Interviewer: What is the target?

Designer: A carrier domain-containing protein from Pseudomonadota, possibly just one domain of it. The binder is a nanobody.

Interviewer: The target sequence is: MSSTAQPPIPASGDASEQSPIEKELAVLLVNALNLEVAPEDIVPTDPLYGEGLGLDSIDILEVALEVSRRYGFQLRSDDERNQQIFQSLRTLATHVAEHRVAT

The starting nanobody is: QVQLVESGGGLVQAGGSLRLSCAASGITSSIAAMGWYRQAPGKERELVAGTSLLYGTTYYADSVKGRFTISRDNAKNTVYLQMNSLKPEDTAVYYCAAESKAGLYDFYWGQGTQVTVSS

Predicted complex (target, then binder):
């Protein structure tokens, strides 16, 4: 499939727009950590740790526990997997969508 | 660079208390979180208690909840672990850790301090 770039779509479906599961997880993050940012203001592709929201490993552990409770699967994994899963709201949402309990 | 210096370990009878201290020095503005890990002989190092410096999130391992308390003195860049109601299974080398803002799980480690709880 040849494509030089995706067709331009105004602010659609890319870095800045939250999907339905990303909206759920944004609320979870804000509530679990008492963040001061509004859930809808979390850019899905921005880093959760580092220069983005600045989450550290203790914050990540708390979020992992809450996600596990909310979506019914074990999310606590080794450090390398956590770095991949918790890179951004979008990577977390992708992981949750792949592993959540059906129905 | 960050250096961590632990103190307060030692030998104590079961039911007793100890307070561990960890003083951070160097570029301490680069620290995102601090905490305590422990490692008993033949076991993997485990997180005992930790605190996020930005959001104030705290964590305790289930085995120490209600007995151990992490606290910090921001003016001195020091964290403490108050350990009450100590049990022989708490015997381990306790390590202070500081997580860098530069990357998730990018830790500085202290030298470790031995805690031995006799029955």
């Amino acid at each position: 499939m040849s494509s030089t770039a995706q067709p331009p779509i105004p602010a659609s479906g890319d870095a800045s727009e939250q999907s339905p599961i990303e909206k759920e997880l944004a609320v979870l993050l804000v509530n679990a950590l008492n963040l001061e940012v509004a859930p809808e203001d979390i850019v899905p592709t921005d880093p959760l740790y580092g220069e983005g929201l600045g989450l550290d490993s203790i914050d990540i552990l708390e979020v992992a526990l809450e996600v596990s409770r909310r979506y019914g699967f074990q999310l606590r994994s080794d450090d390398e997997r956590n770095q991949q899963i918790f890179q951004s709201l979008r990577t977390l949402a992708t992981h949750v969508a792949e592993h959540r309990v059906a129905t | 660079q960050v250096q961590l210096v632990e103190s307060g370990g030692g030998l104590v009878q079961a039911g007793g208390s100890l307070r561990l201290s960890c003083a951070a020095s160097g570029i301490t503005s680069s620290i995102a979180a601090m905490g305590w890990y422990r490692q008993a002989p033949g076991k993997e190092r485990e997180l005992v208690a930790g605190t996020s410096l930005l959001y104030g999130t705290t964590y305790y391992a289930d085995s120490v909840k209600g007995r151990f308390t992490i606290s910090r003195d921001n003016a001195k860049n020091t964290v403490y672990l108050q350990m009450n109601s100590l049990k022989p299974e708490d015997t381990a080398v306790y390590y202070c850790a500081a997580e860098s803002k530069a990357g998730l799980y990018d830790f500085y480690w202290g030298q470790g301090t031995q805690v031995t709880v006799s029955s």

Where is the site?

Designer: It centres on the target's D56 and the helical stretch from S57 to E62. Around these lie helix residues L33, L65, D79, N82 and Q83, and loop residues L35, Y49 and L53 to L55. Numbering runs sequentially along each chain, with no antibody scheme. All structures and binding effects here are computed, not measured.

Interviewer: With the starting design as the reference, what does Y105F in CDR3 do?

Designer: Computed binding goes down sharply. The binder's Y105 lies against target S57, D79, N82 and Q83, and hydrogen-bonds to N82. Phenylalanine retains only S57 and D79, suggesting that the hydroxyl anchors the ring in this polar patch.

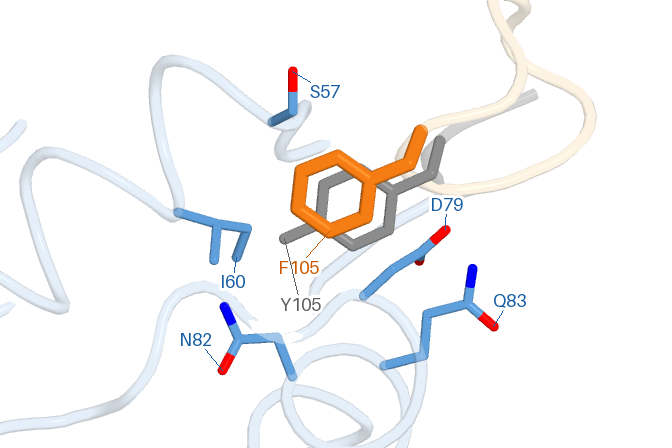
Y105F beside target S57, D79, N82 and Q83, with the old side chain gray, the new one orange and target residues blue. In every panel, a dashed line is a polar contact in that particular model; the text follows the consensus of the predictions, so the two can differ.

Interviewer: And E99D, also in CDR3?

Designer: It is a far poorer predicted binder. E99 hydrogen-bonds to both the side chain and backbone of target S57, despite the nearby negative charge of target D56. The variant cannot be placed reliably. Aspartate keeps the charge but is one carbon shorter, so reach may matter.

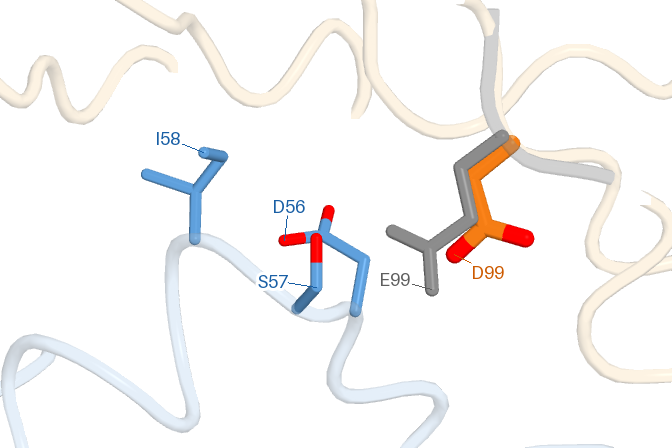
E99D overlaid on the reference pose, near target D56, S57 and I58.

Interviewer: What about L104I/Y105K?

Designer: The pair is expected to reduce affinity greatly. L104 nestles among target Y49, D56, S57, I60 and Q83, with a backbone hydrogen bond to Q83. Isoleucine branches closer to the backbone, and lysine gives up the neighbouring ring. No dependable binding mode emerges, and either replacement could be responsible.

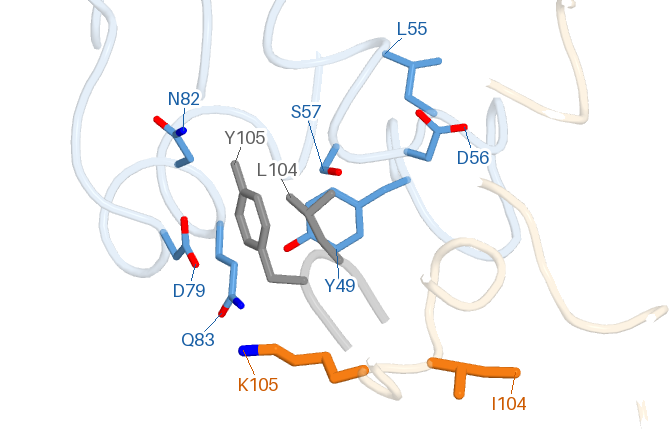
L104I/Y105K overlaid on the reference pose, near target Y49, S57, N82 and Q83.

Interviewer: How does A32H/T51Y, spanning CDR1 and CDR2, fare?

Designer: Computed binding falls a long way. The binder's A32 only grazes target D56, and T51 only grazes target I58. Two rings may be more than these positions can hold, but the variant's placement is too uncertain to tell.

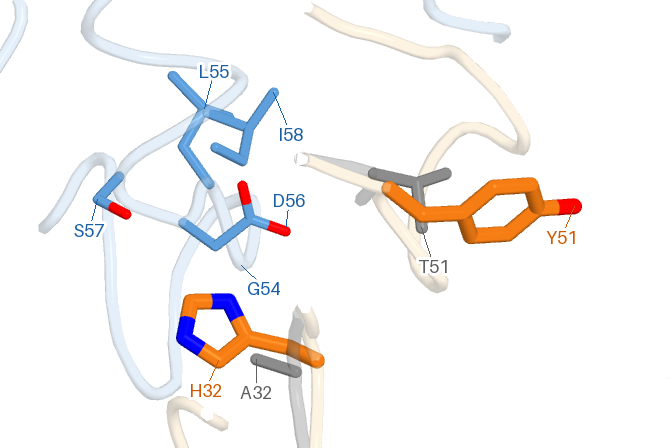
A32H/T51Y overlaid on the reference pose, near target D56, S57 and I58.

Interviewer: And G50Q in CDR2?

Designer: It is expected to reduce affinity substantially. The binder's G50 brushes target I58, and with glutamine the complex has no convincing arrangement. Having no side chain, glycine may be what leaves room for the target helix.

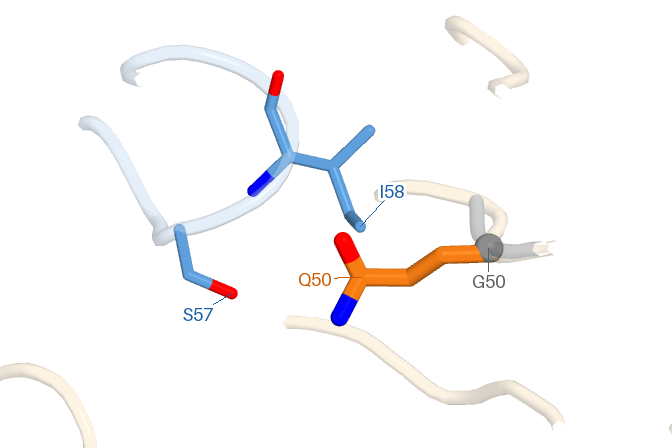
G50Q overlaid on the reference pose, near target S57 and I58.

Interviewer: What happens with A33R in CDR1?

Designer: That variant is a much poorer predicted binder. The small methyl group of A33 rests against target D56. Arginine could in principle form a salt bridge there, yet no reliable pose appears. Its bulk probably outweighs any attraction.

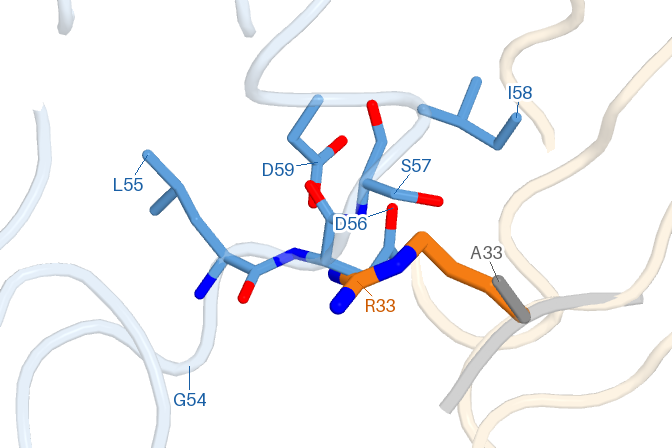
A33R overlaid on the reference pose, near target D56, S57 and D59.

Interviewer: What does T58I in CDR2 do?

Designer: Computed binding goes up, and this variant becomes the reference. Binder position 58 makes only glancing contact with the target's own I58, both before and after, so the contacts don't explain the gain. Isoleucine keeps threonine's branched shape while being more hydrophobic.

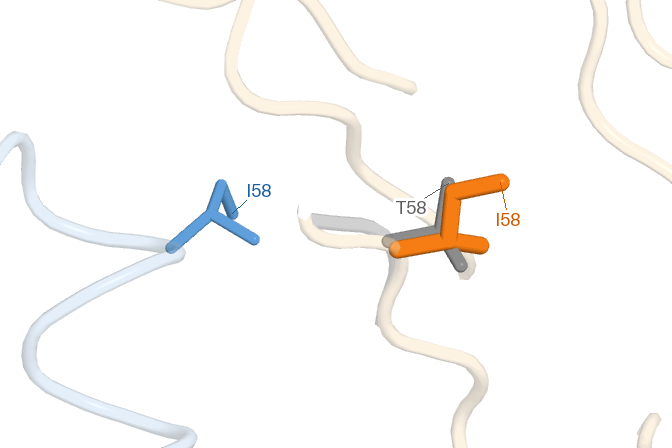
The binder's T58I beside the target's I58.

Interviewer: And T51I/S52G in the same loop?

Designer: The pair is expected to enhance affinity, so both replacements join T58I in the reference. Position 51 still just brushes target I58. S52 hydrogen-bonded to target D56 and D59, whereas glycine only skims D56 and I58. Meanwhile, binder L54 gains contact with target G54. Glycine may let the loop settle differently, though neither replacement can take the credit alone.

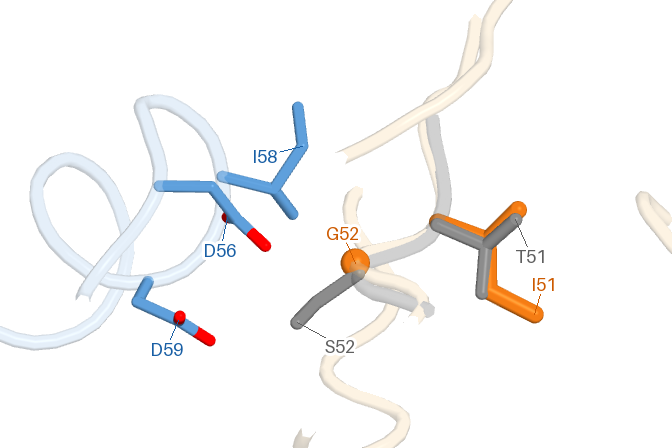
T51I/S52G beside target D56, I58 and D59.

Interviewer: How does G50Y compare with that reference?

Designer: It is a far poorer predicted binder. Tyrosine presses against target I58 where glycine hardly reached it. Binder Y59 also gains contact with that residue, and E99 with target D56. However, binder T57 loses target E62, and L104 loses target D56. The ring seems to win its contact by disturbing the surrounding fit.

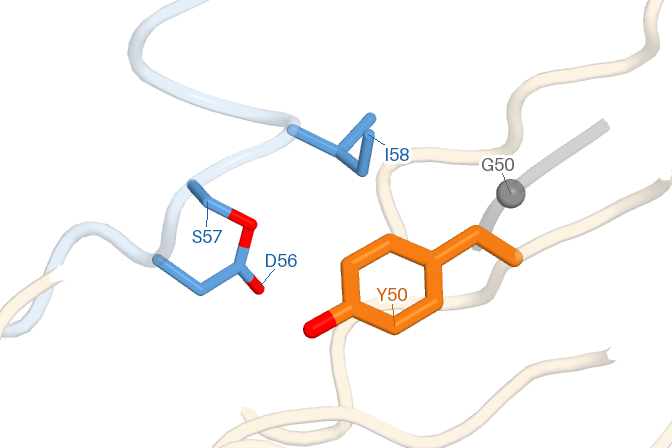
G50Y beside target D56, S57 and I58.

Interviewer: What about Y59V/Y105S, in CDR2 and CDR3?

Designer: Computed binding drops steeply. Binder Y59 covers target L61 and L65, while the shorter valine meets target I58 and L61. Serine at 105 makes no lasting contact, and L104 loses both target D56 and its backbone hydrogen bond to Q83. The cost can't be divided between the replacements, but a hydroxyl apparently needs the ring's reach to serve at 105.

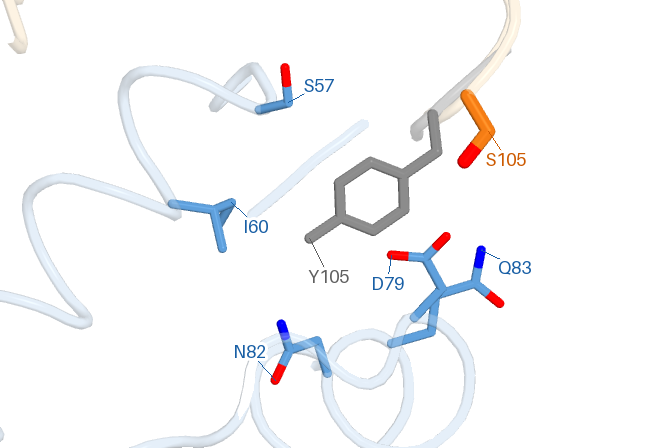
Y105S beside target S57, D79, N82 and Q83.

Interviewer: And G50D?

Designer: It is expected to reduce affinity greatly, and the variant's position on the target is unresolved. Aspartate would put a charge beside hydrophobic target I58. Since amide, aromatic and acidic side chains all fare poorly here, lack of space is the likelier common cause.

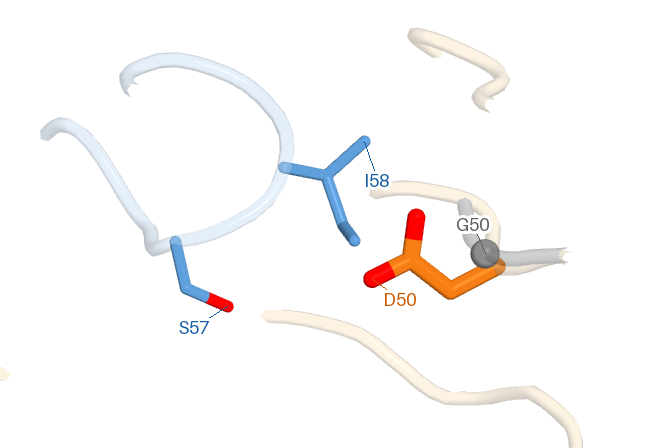
G50D overlaid on the reference pose, near target S57 and I58.

Interviewer: What does F107V in CDR3 do?

Designer: Computed binding goes down heavily. F107 has only a light touch on target S57, and valine has no persistent contact. The whole binder shifts: Y55 loses its packing against target L53, E99 moves away from target D56, and L104 loses its hydrogen bond to Q83. The phenyl ring may support the shape of CDR3.

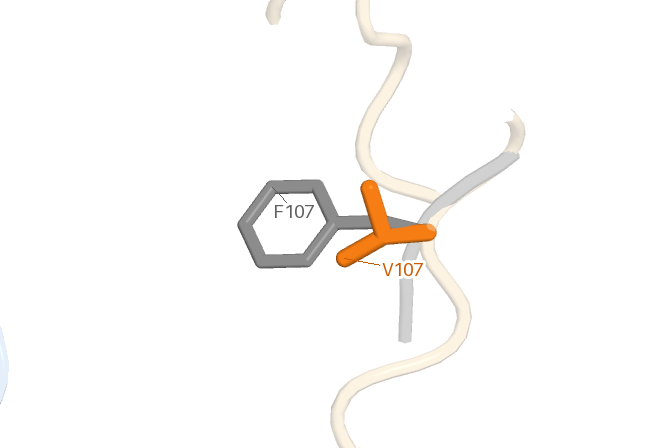
F107V with the earlier binder overlaid on the new pose, and no target residue near enough to draw.

Interviewer: How about A33I/L53Q, in CDR1 and CDR2?

Designer: This is a much poorer predicted binder, with no trustworthy pose. In the reference, A33 sits against target D56, and the binder's L53 grazes the same residue. Crowding at 33 would agree with the arginine result, although the polar glutamine at 53 may contribute.

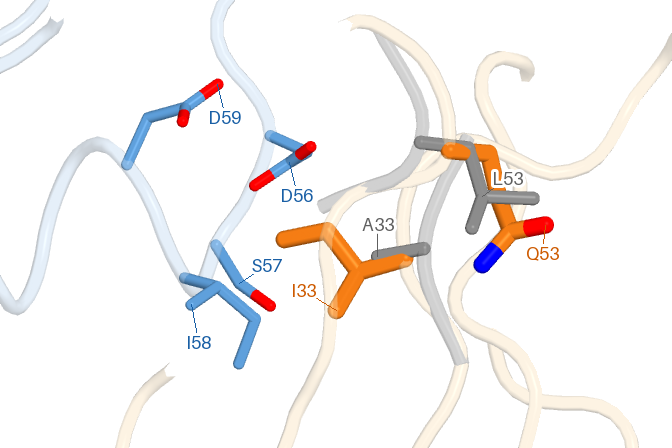
A33I/L53Q overlaid on the reference pose, near target D56, S57 and D59.

Interviewer: And G52S/T57S in CDR2?

Designer: Computed binding goes down. Serine at 52 restores the hydrogen bonds to target D56 and D59. Serine at 57 keeps threonine's hydrogen bond to D59 and its contacts with target I58 and E62 but, lacking the methyl group, loses L33. Binder Y55 gains target D59 and E99 gains D56, while L54 loses target G54. The extra hydrogen bonds apparently don't repay the lost packing, though the two replacements' effects can't be separated.

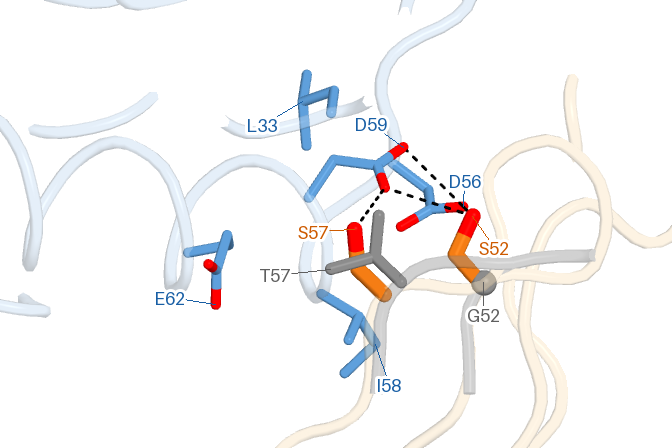
G52S/T57S beside target L33, D56, D59 and E62.

Interviewer: What comes of G52F/L54F?

Designer: The pair is expected to reduce affinity severely. Binder G52 lies close to target D56 and I58, and L54 rests on target G54. With two phenyl rings there, no clear binding mode is found, perhaps because the loop can no longer approach closely.

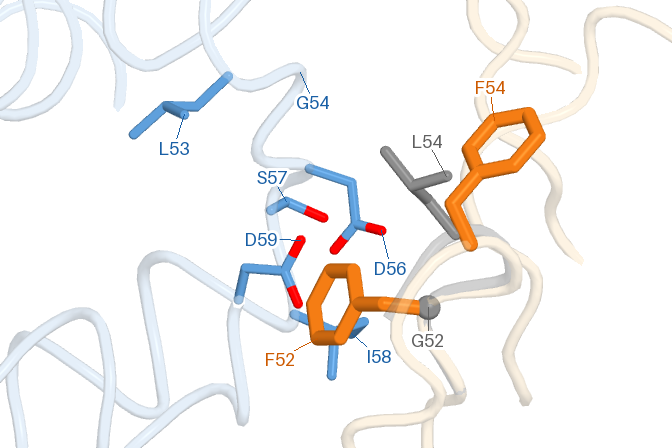
G52F/L54F overlaid on the reference pose, near target G54, D56, I58 and D59.

Interviewer: And G52L/Y105F?

Designer: Again the variant is a far poorer predicted binder, and its placement is uncertain. Y105F removes the hydroxyl that bonds to target N82, which was already costly alone. Leucine might also crowd target D56 and I58, but its share is unknown.

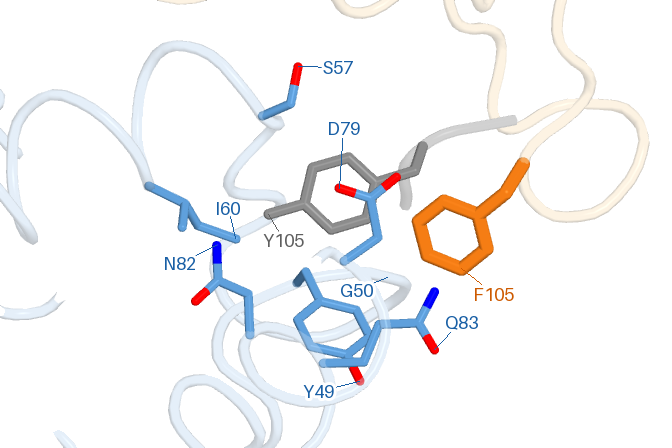
Y105F overlaid on the reference pose, near target S57, D79, N82 and Q83.

Interviewer: What about G52H/Y59H?

Designer: Computed binding falls sharply, with no well-defined complex. Histidine adds bulk at 52, beside target D56, and at 59 offers a smaller, more polar ring to target L61 and L65. Either could hurt, since every large residue at 52 comes paired with another replacement.

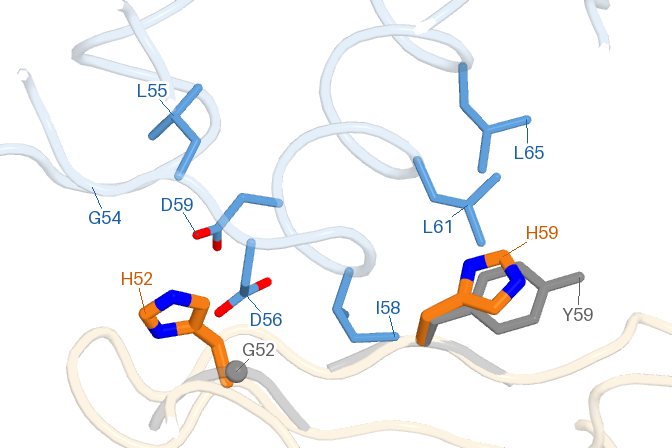
G52H/Y59H overlaid on the reference pose, near target D56, I58, L61 and L65.

Interviewer: How does E99D fare on the present reference?

Designer: It is expected to reduce affinity greatly here too. This time there is a pose to inspect: aspartate keeps both hydrogen bonds to target S57 and avoids the close like charge of D56, but no longer packs against S57. Binder L54, Y55 and L104 also lose packing against target G54, L53 and D56, respectively. The shorter side chain may hold its bonds at the expense of the wider fit.

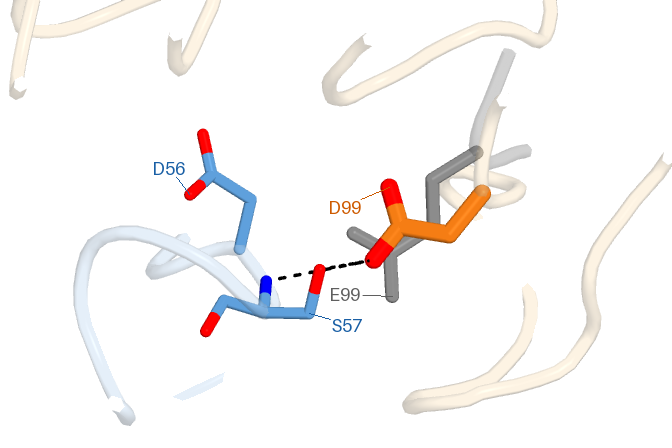
E99D beside target D56 and S57.

Interviewer: Which design comes out best overall?

Designer: The one carrying T51I/S52G/T58I. It is a better predicted binder than the start, and its interface is modelled with confidence.

Its sequence is: QVQLVESGGGLVQAGGSLRLSCAASGITSSIAAMGWYRQAPGKERELVAGIGLLYGTIYYADSVKGRFTISRDNAKNTVYLQMNSLKPEDTAVYYCAAESKAGLYDFYWGQGTQVTVSS

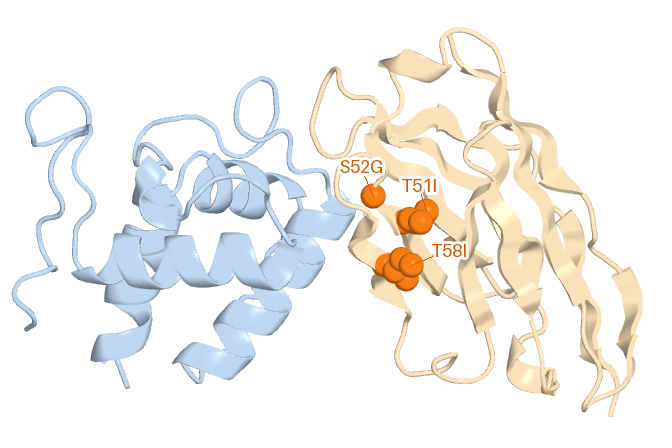
The final complex, with the target pale blue, the binder pale orange and the side chains that differ from the start as orange spheres.

Interviewer: So what does this target want from a binder?

Designer: In CDR3, the predictions favor glutamate at 99 to reach target S57, leucine at 104 between target Y49, I60 and Q83, and tyrosine at 105 to hydrogen-bond to N82. They also favor phenylalanine at 107, probably as support.

In CDR2, the preferred design has L54 and Y55 against the target's L53 to L55 loop, with Y55 hydrogen-bonding to its backbone. Binder T57 combines a hydrogen bond to target D59 with packing against L33, and Y59 covers target L61 and L65. Isoleucine is favored at binder position 58, as is isoleucine at 51 together with glycine at 52.

Facing target D56 and I58, the predictions favor small residues: alanine at 33 and glycine at 50 and 52. Avoid bulk there, avoid trimming E99, Y105 or F107, and don't assume that an added contact or hydrogen bond helps when it disturbs the neighbouring packing.